Client: The target is an ArsA HSP20-like domain-containing protein from Sulfolobaceae.

Its sequence is: MPAFRDLDELIKNLIKKEEEKLRRIEEEFEKEFKGFSSPLYSFRETDESYEYLIDMPKANLSTLKVESRPRKLYIACKTKDGKEYRLNITLPEDADPATMDVSKAKWLLKVTIKKRK

The starting nanobody, numbered sequentially along its chain, is: QWQLVESGGGLVQAGGSLRLSCTASGFTVSDYWNGWYRQTAGNEREWVALIQRGGGKFYADSVKGRFTISRDNAKNTVYLQMNSLKPEDTAVYYCTALEEDDSDNLPEYWGQGTPVTVSS

Consultant: Every structure here is predicted, and every effect comes from comparing computed interfaces, not from measurement.

Client: Do F58->Y in CDR2 and D104->N in CDR3 make this nanobody a weaker binder?

Consultant: Yes, it is predicted to be far weaker. The binder's F58 rests against target S42, R44, E51, L53 and K110, while its D104 only grazes target K106. The variant has no reliable predicted placement, so its contacts cannot be read. Tyrosine's added hydroxyl may be hard to accommodate among those neighbours, but the two swaps are not tested separately. The starting design remains the template for the next variant.

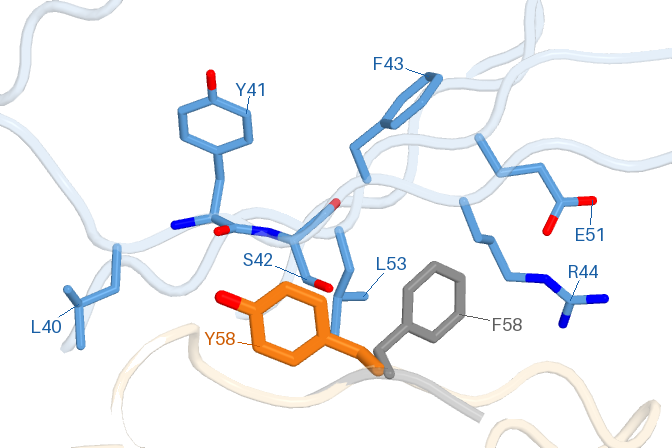
F58->Y is overlaid on the earlier pose near target S42, R44, E51 and L53, with the old side chain gray, the new one orange and target residues blue. Here and below, any dashes link polar atoms that lie close in one sampled model; the text follows the consensus of the predictions, so the two can differ.

Client: Is the variant with F58->P and Y59->H, both in CDR2, a poorer binder than the template?

Consultant: Yes, a far poorer one in the prediction. Beside the packed F58 ring, binder Y59 makes a backbone hydrogen bond with target S42. With both swapped, no convincing binding position emerges. Proline removes the aromatic surface and restricts the backbone, which could also disturb the neighbouring bond, though the histidine may share the blame.

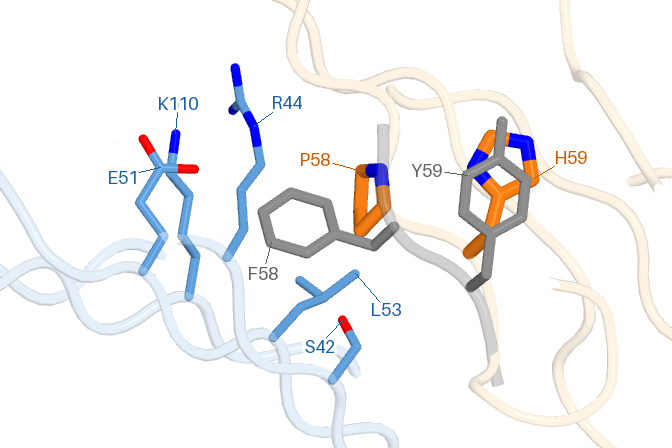
F58->P and Y59->H are shown with target S42, R44, E51, L53 and K110.

Client: For binding, is the CDR2 pair R53->K and K57->T an improvement or a regression?

Consultant: A predicted improvement, and both swaps enter the template. Neither arginine nor lysine at binder position 53 keeps a steady contact with the target, and position 57 only brushes target R44 before and after. Removing a positive charge near that arginine might help, but the contacts do not explain the gain.

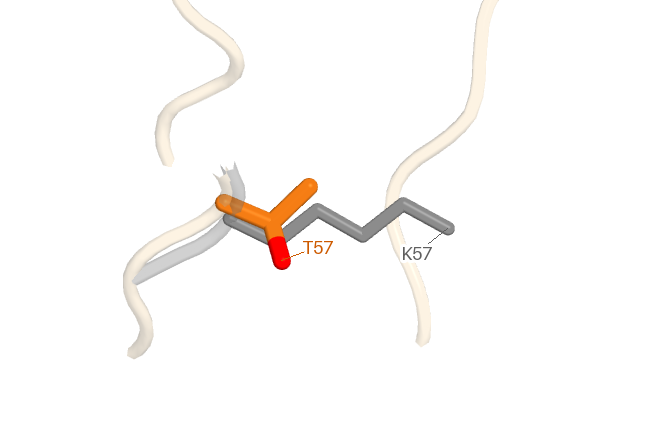
K57->T is shown, with no target residue near enough to be drawn.

Client: Suppose someone makes the swap F58->K. Would that be an upgrade for binding?

Consultant: No, a large predicted downgrade. The template's ring lies against target L53 and its polar neighbours S42, R44, E51 and K110, whereas the lysine variant cannot be placed with confidence. Lysine could in principle pair with target E51, but it offers no flat face for packing and brings a positive charge toward target R44 and K110. Either drawback could account for the loss.

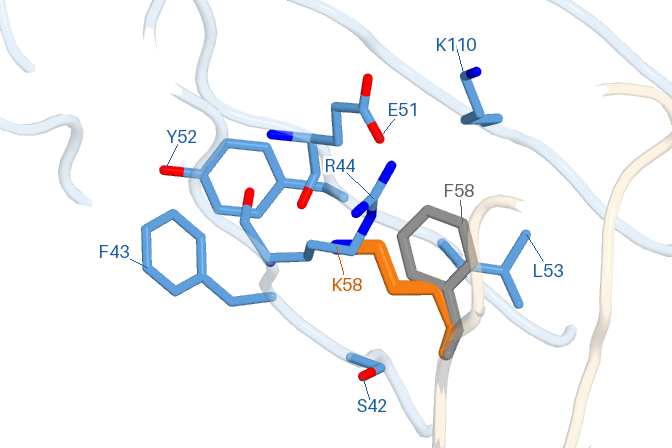
F58->K is overlaid on the earlier pose among target S42, R44, E51, L53 and K110.

Client: Is it true that W33->F in CDR1 with E100->S in CDR3 leaves binding unaffected?

Consultant: No, predicted binding drops sharply. Binder W33 covers target S103, K104, A105 and L108, and binder E100 hydrogen-bonds to target S103. The variant yields no dependable complex. A smaller ring may cover too little of that strand, and serine may be too short to keep the bond, but their separate costs are unknown.

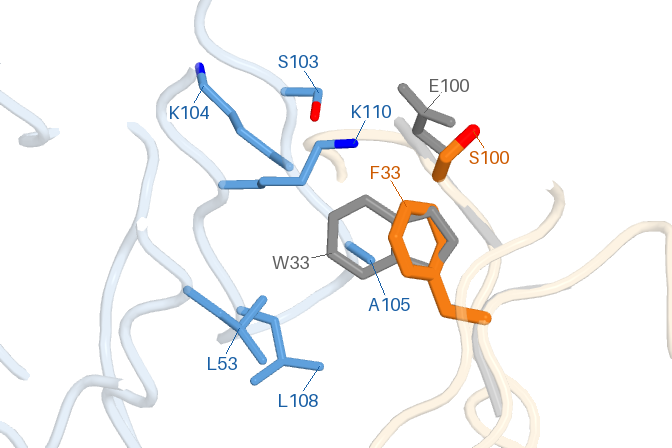
W33->F and E100->S are shown with target S103, K104, A105 and L108.

Client: Does Q52->D in CDR2 make the nanobody a weaker binder?

Consultant: No, it is predicted to be stronger, and the swap is carried forward. Binder Q52 hydrogen-bonds to target K110 and leans against it, while aspartate forms a salt bridge with that lysine. The new negative charge also sits close to target E51, but the attraction apparently outweighs the repulsion. Nearby packing shifts too: binder W33 now reaches target K110, and binder L50 loses touch with target L108.

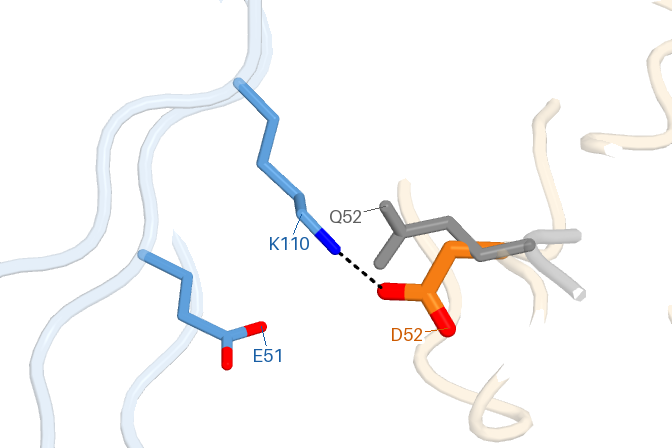
Q52->D is shown with target E51 and K110.

Client: Is the CDR3 variant with D101->G and D102->Q a poorer binder than the template?

Consultant: No, it is modelled as a better binder and becomes the template. Binder position 101 keeps its main-chain hydrogen bond to the backbone of target K104. Position 102 trades a salt bridge with that lysine for a hydrogen bond and packing. Elsewhere, binder E108 gains packing and a salt bridge with target K106, while binder E100 loses its bond to target S103. Glycine's flexibility may let the loop settle more favorably, although the credit belongs to the pair.

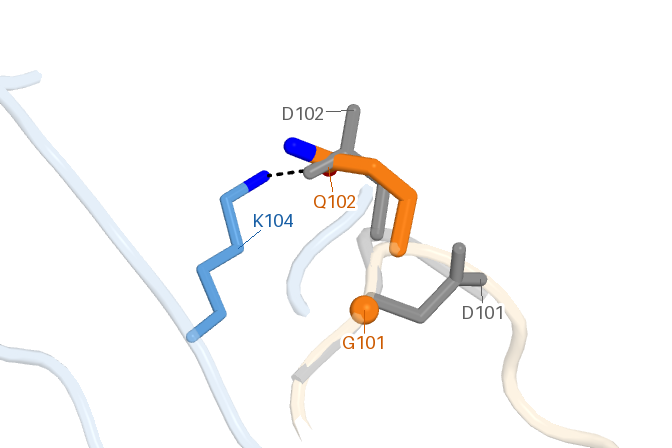
D101->G and D102->Q are shown with target K104.

Client: Is W33->E, together with L50->I in CDR2, an improvement or a regression?

Consultant: A severe regression in predicted binding. In the template, binder W33 spans target S103, K104, A105, L108 and K110, and binder L50 meets target L53. The variant has no trustworthy docked arrangement. Glutamate might seem suited to the nearby lysines, but it probably cannot replace a broad ring over the nonpolar alanine and leucine. The isoleucine's share is unresolved.

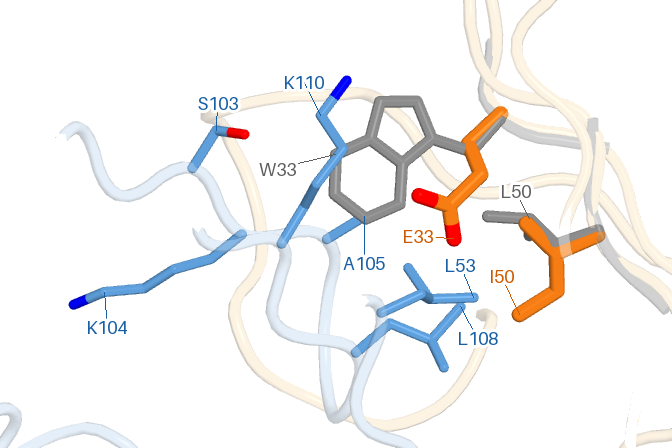
W33->E and L50->I are overlaid on the earlier pose near target L53, A105, L108 and K110.

Client: Would L98->R in CDR3 be an upgrade for binding?

Consultant: No, the prediction is a large downgrade. Binder L98 nestles against target K106, W107 and L108. Arginine keeps those neighbours and adds target A105, and binder D104 picks up target L61. However, binder Y37 loses both its hydrogen bond and its packing with target W107, and binder L106 loses its backbone bond with target K106. The long, charged side chain seems to disrupt a snug nonpolar site, at a cost the added contacts do not repay.

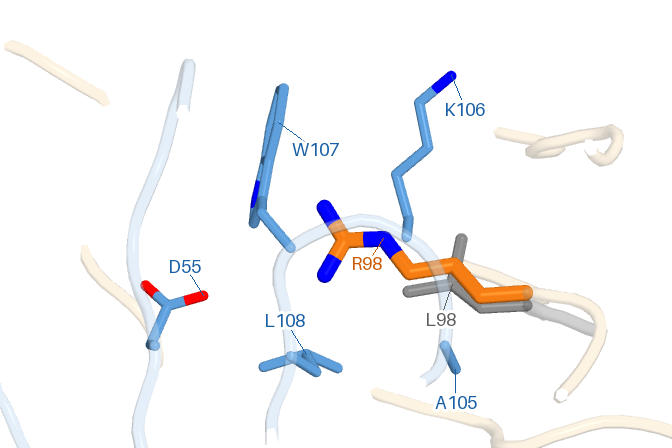
L98->R is shown with target D55, A105, K106, W107 and L108.

Client: Is it true that E99->M, next along CDR3, leaves binding unaffected?

Consultant: Yes, predicted binding is essentially unaffected, and the template keeps E99. The glutamate only skims target K104, A105 and K106, and methionine skims the first two. With so little contact, the charge here appears to matter little.

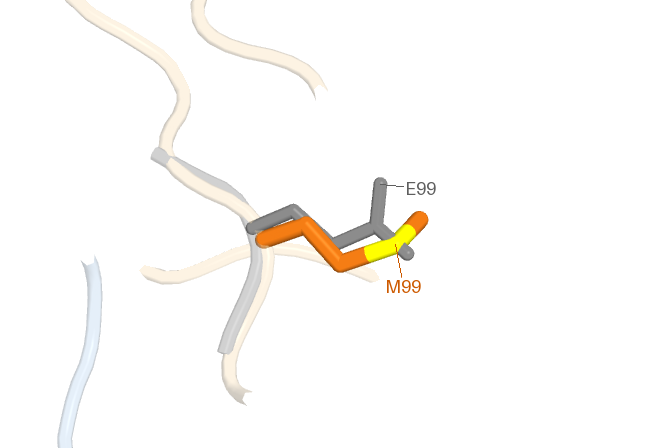
E99->M is shown, with no target residue close enough to appear.

Client: Does G101->I make the nanobody a weaker binder?

Consultant: Yes, it is computed to be weaker. The backbone bond from binder position 101 to target K104 survives, and binder E100 regains its bond to target S103. But binder Q102 loses its hydrogen bond and packing with target K104. A bulky, branched residue may restrict the loop and draw its neighbour out of place, so a swap can keep its own contact and still carry a cost.

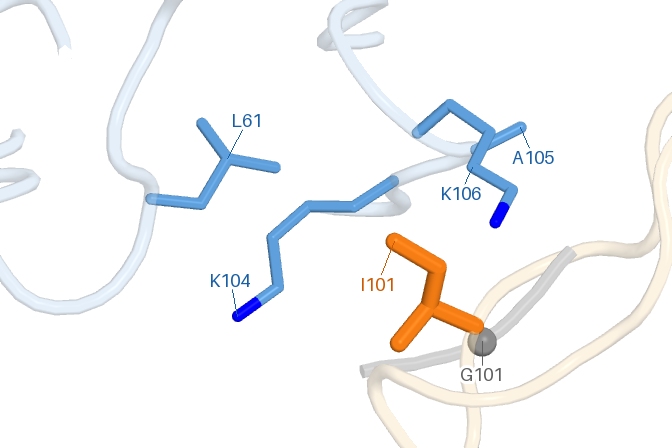
G101->I is shown with target L61, K104, A105 and K106.

Client: Is the F58->L variant a poorer binder than the template?

Consultant: Yes, it is expected to bind far more poorly. Leucine still touches target S42, R44 and L53, but no longer reaches target E51 or K110 as phenylalanine does. Since this swap stands alone, it suggests that being hydrophobic is not enough and that the ring's size and shape matter.

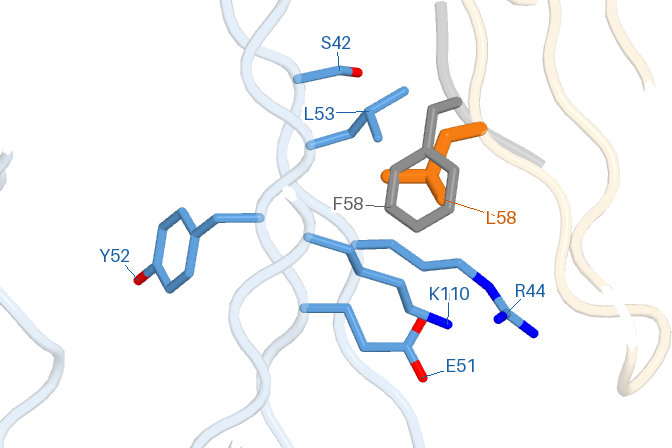
F58->L is shown with target S42, R44, E51, L53 and K110.

Client: Is L50->N in CDR2 with L106->D in CDR3 an improvement or a regression?

Consultant: Neither; predicted binding is on par, and the template is unchanged. Asparagine at binder position 50 sits against target L53, as leucine does. Binder position 106 keeps its backbone hydrogen bond with target K106, which plausibly depends little on the side chain. Binder Q102 loses its hydrogen bond to target K104 without an evident net cost, though opposing effects could be cancelling.

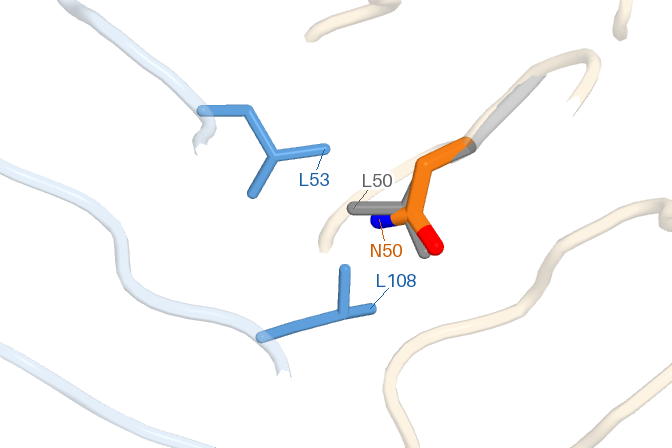
L50->N is shown with target L53 and L108.

Client: Suppose someone combines W33->E with D52->Q. Would that be an upgrade?

Consultant: No, a steep downgrade in modelled binding. The swaps remove both the tryptophan lying across target S103 to A105 and the aspartate paired with target K110, and the variant's position on the target is uncertain. Glutamine at binder position 52 is already the less favored choice on its own, but the starting design docks with it, so losing the tryptophan probably matters more.

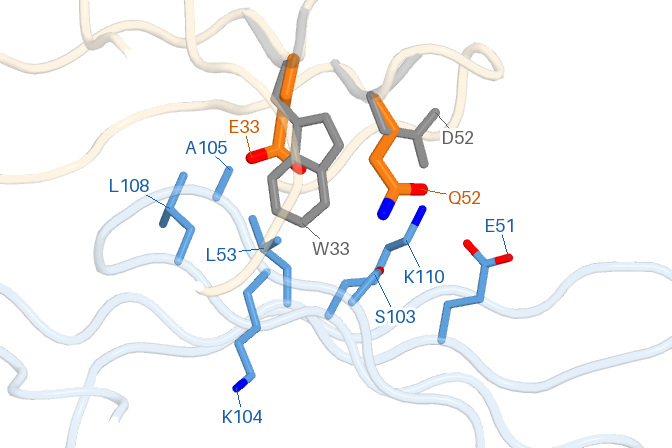
W33->E and D52->Q are overlaid on the earlier pose near target E51, A105, L108 and K110.

Client: Is it true that W33->S with L50->I leaves binding unaffected?

Consultant: No, predicted binding falls a long way. Of the whole patch under binder W33, serine only grazes target A105. Binder I50 keeps target L53 and adds L108, binder W47 gains target L40 and Y41, and binder E100 gains target A105. These scattered additions apparently cannot make up for the missing ring, although neither swap is isolated.

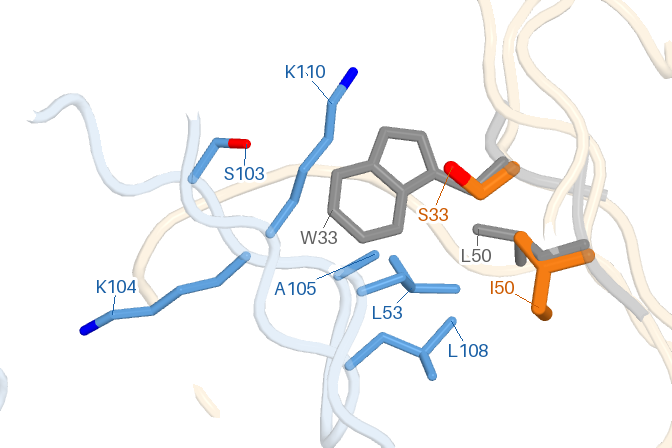
W33->S and L50->I are shown with target L53, S103, K104, A105 and L108.

Client: Do W33->I and F58->L together make a weaker binder?

Consultant: Yes, far weaker by prediction. In the template, the two rings cover adjoining patches that meet at target K110. With smaller aliphatic side chains at both positions, no binding arrangement is reliably predicted. F58->L is very costly alone, so this variant cannot show how much W33->I adds.

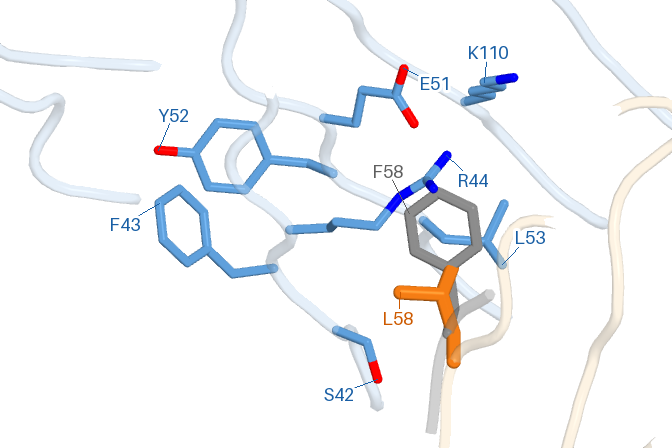
F58->L is shown with target S42, F43, R44, E51, Y52, L53 and K110.

Client: Which design ranks best overall?

Consultant: The template carrying Q52->D, R53->K, K57->T, D101->G and D102->Q. It is predicted to bind far better than the start, and its interface is modelled with confidence.

Its sequence is: QWQLVESGGGLVQAGGSLRLSCTASGFTVSDYWNGWYRQTAGNEREWVALIDKGGGTFYADSVKGRFTISRDNAKNTVYLQMNSLKPEDTAVYYCTALEEGQSDNLPEYWGQGTPVTVSS

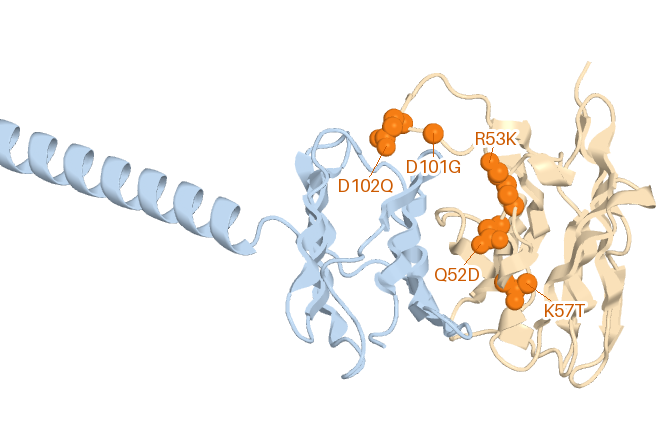
The whole final complex is shown with the target pale blue, the binder pale orange and the side chains that differ from the start as orange spheres.

Client: What does this target want from a binder?

Consultant: The predictions favor two aromatic anchors on the target's strands: binder W33 over target S103 to A105 and L108, and binder F58 over target S42, R44, E51 and L53. Both also touch target K110, where aspartate is preferred to glutamine at binder position 52. Beside target W107, leucine at binder position 98 is strongly preferred to arginine.

Further along CDR3, the predictions favor G101 with Q102 against target K104, accompanied by a salt bridge from binder E108 to target K106. The pair K53 and T57 is also favored, for unclear reasons. In the binder's framework, Y37 bonds to target D55 and W107, W47 covers target S42, L53 and D55, W110 meets target W107, and E44 pairs with target K58, though no variant tests these.

Binder position 99 appears tolerant, as do 50 and 106 for the paired polar swaps. The predictions argue against smaller or charged replacements for the rings at 33 and 58, a long positive side chain at 98, and branched bulk at 101. Even aromatic substitutes at 33 and 58 call for caution, since each fares badly alongside a second swap.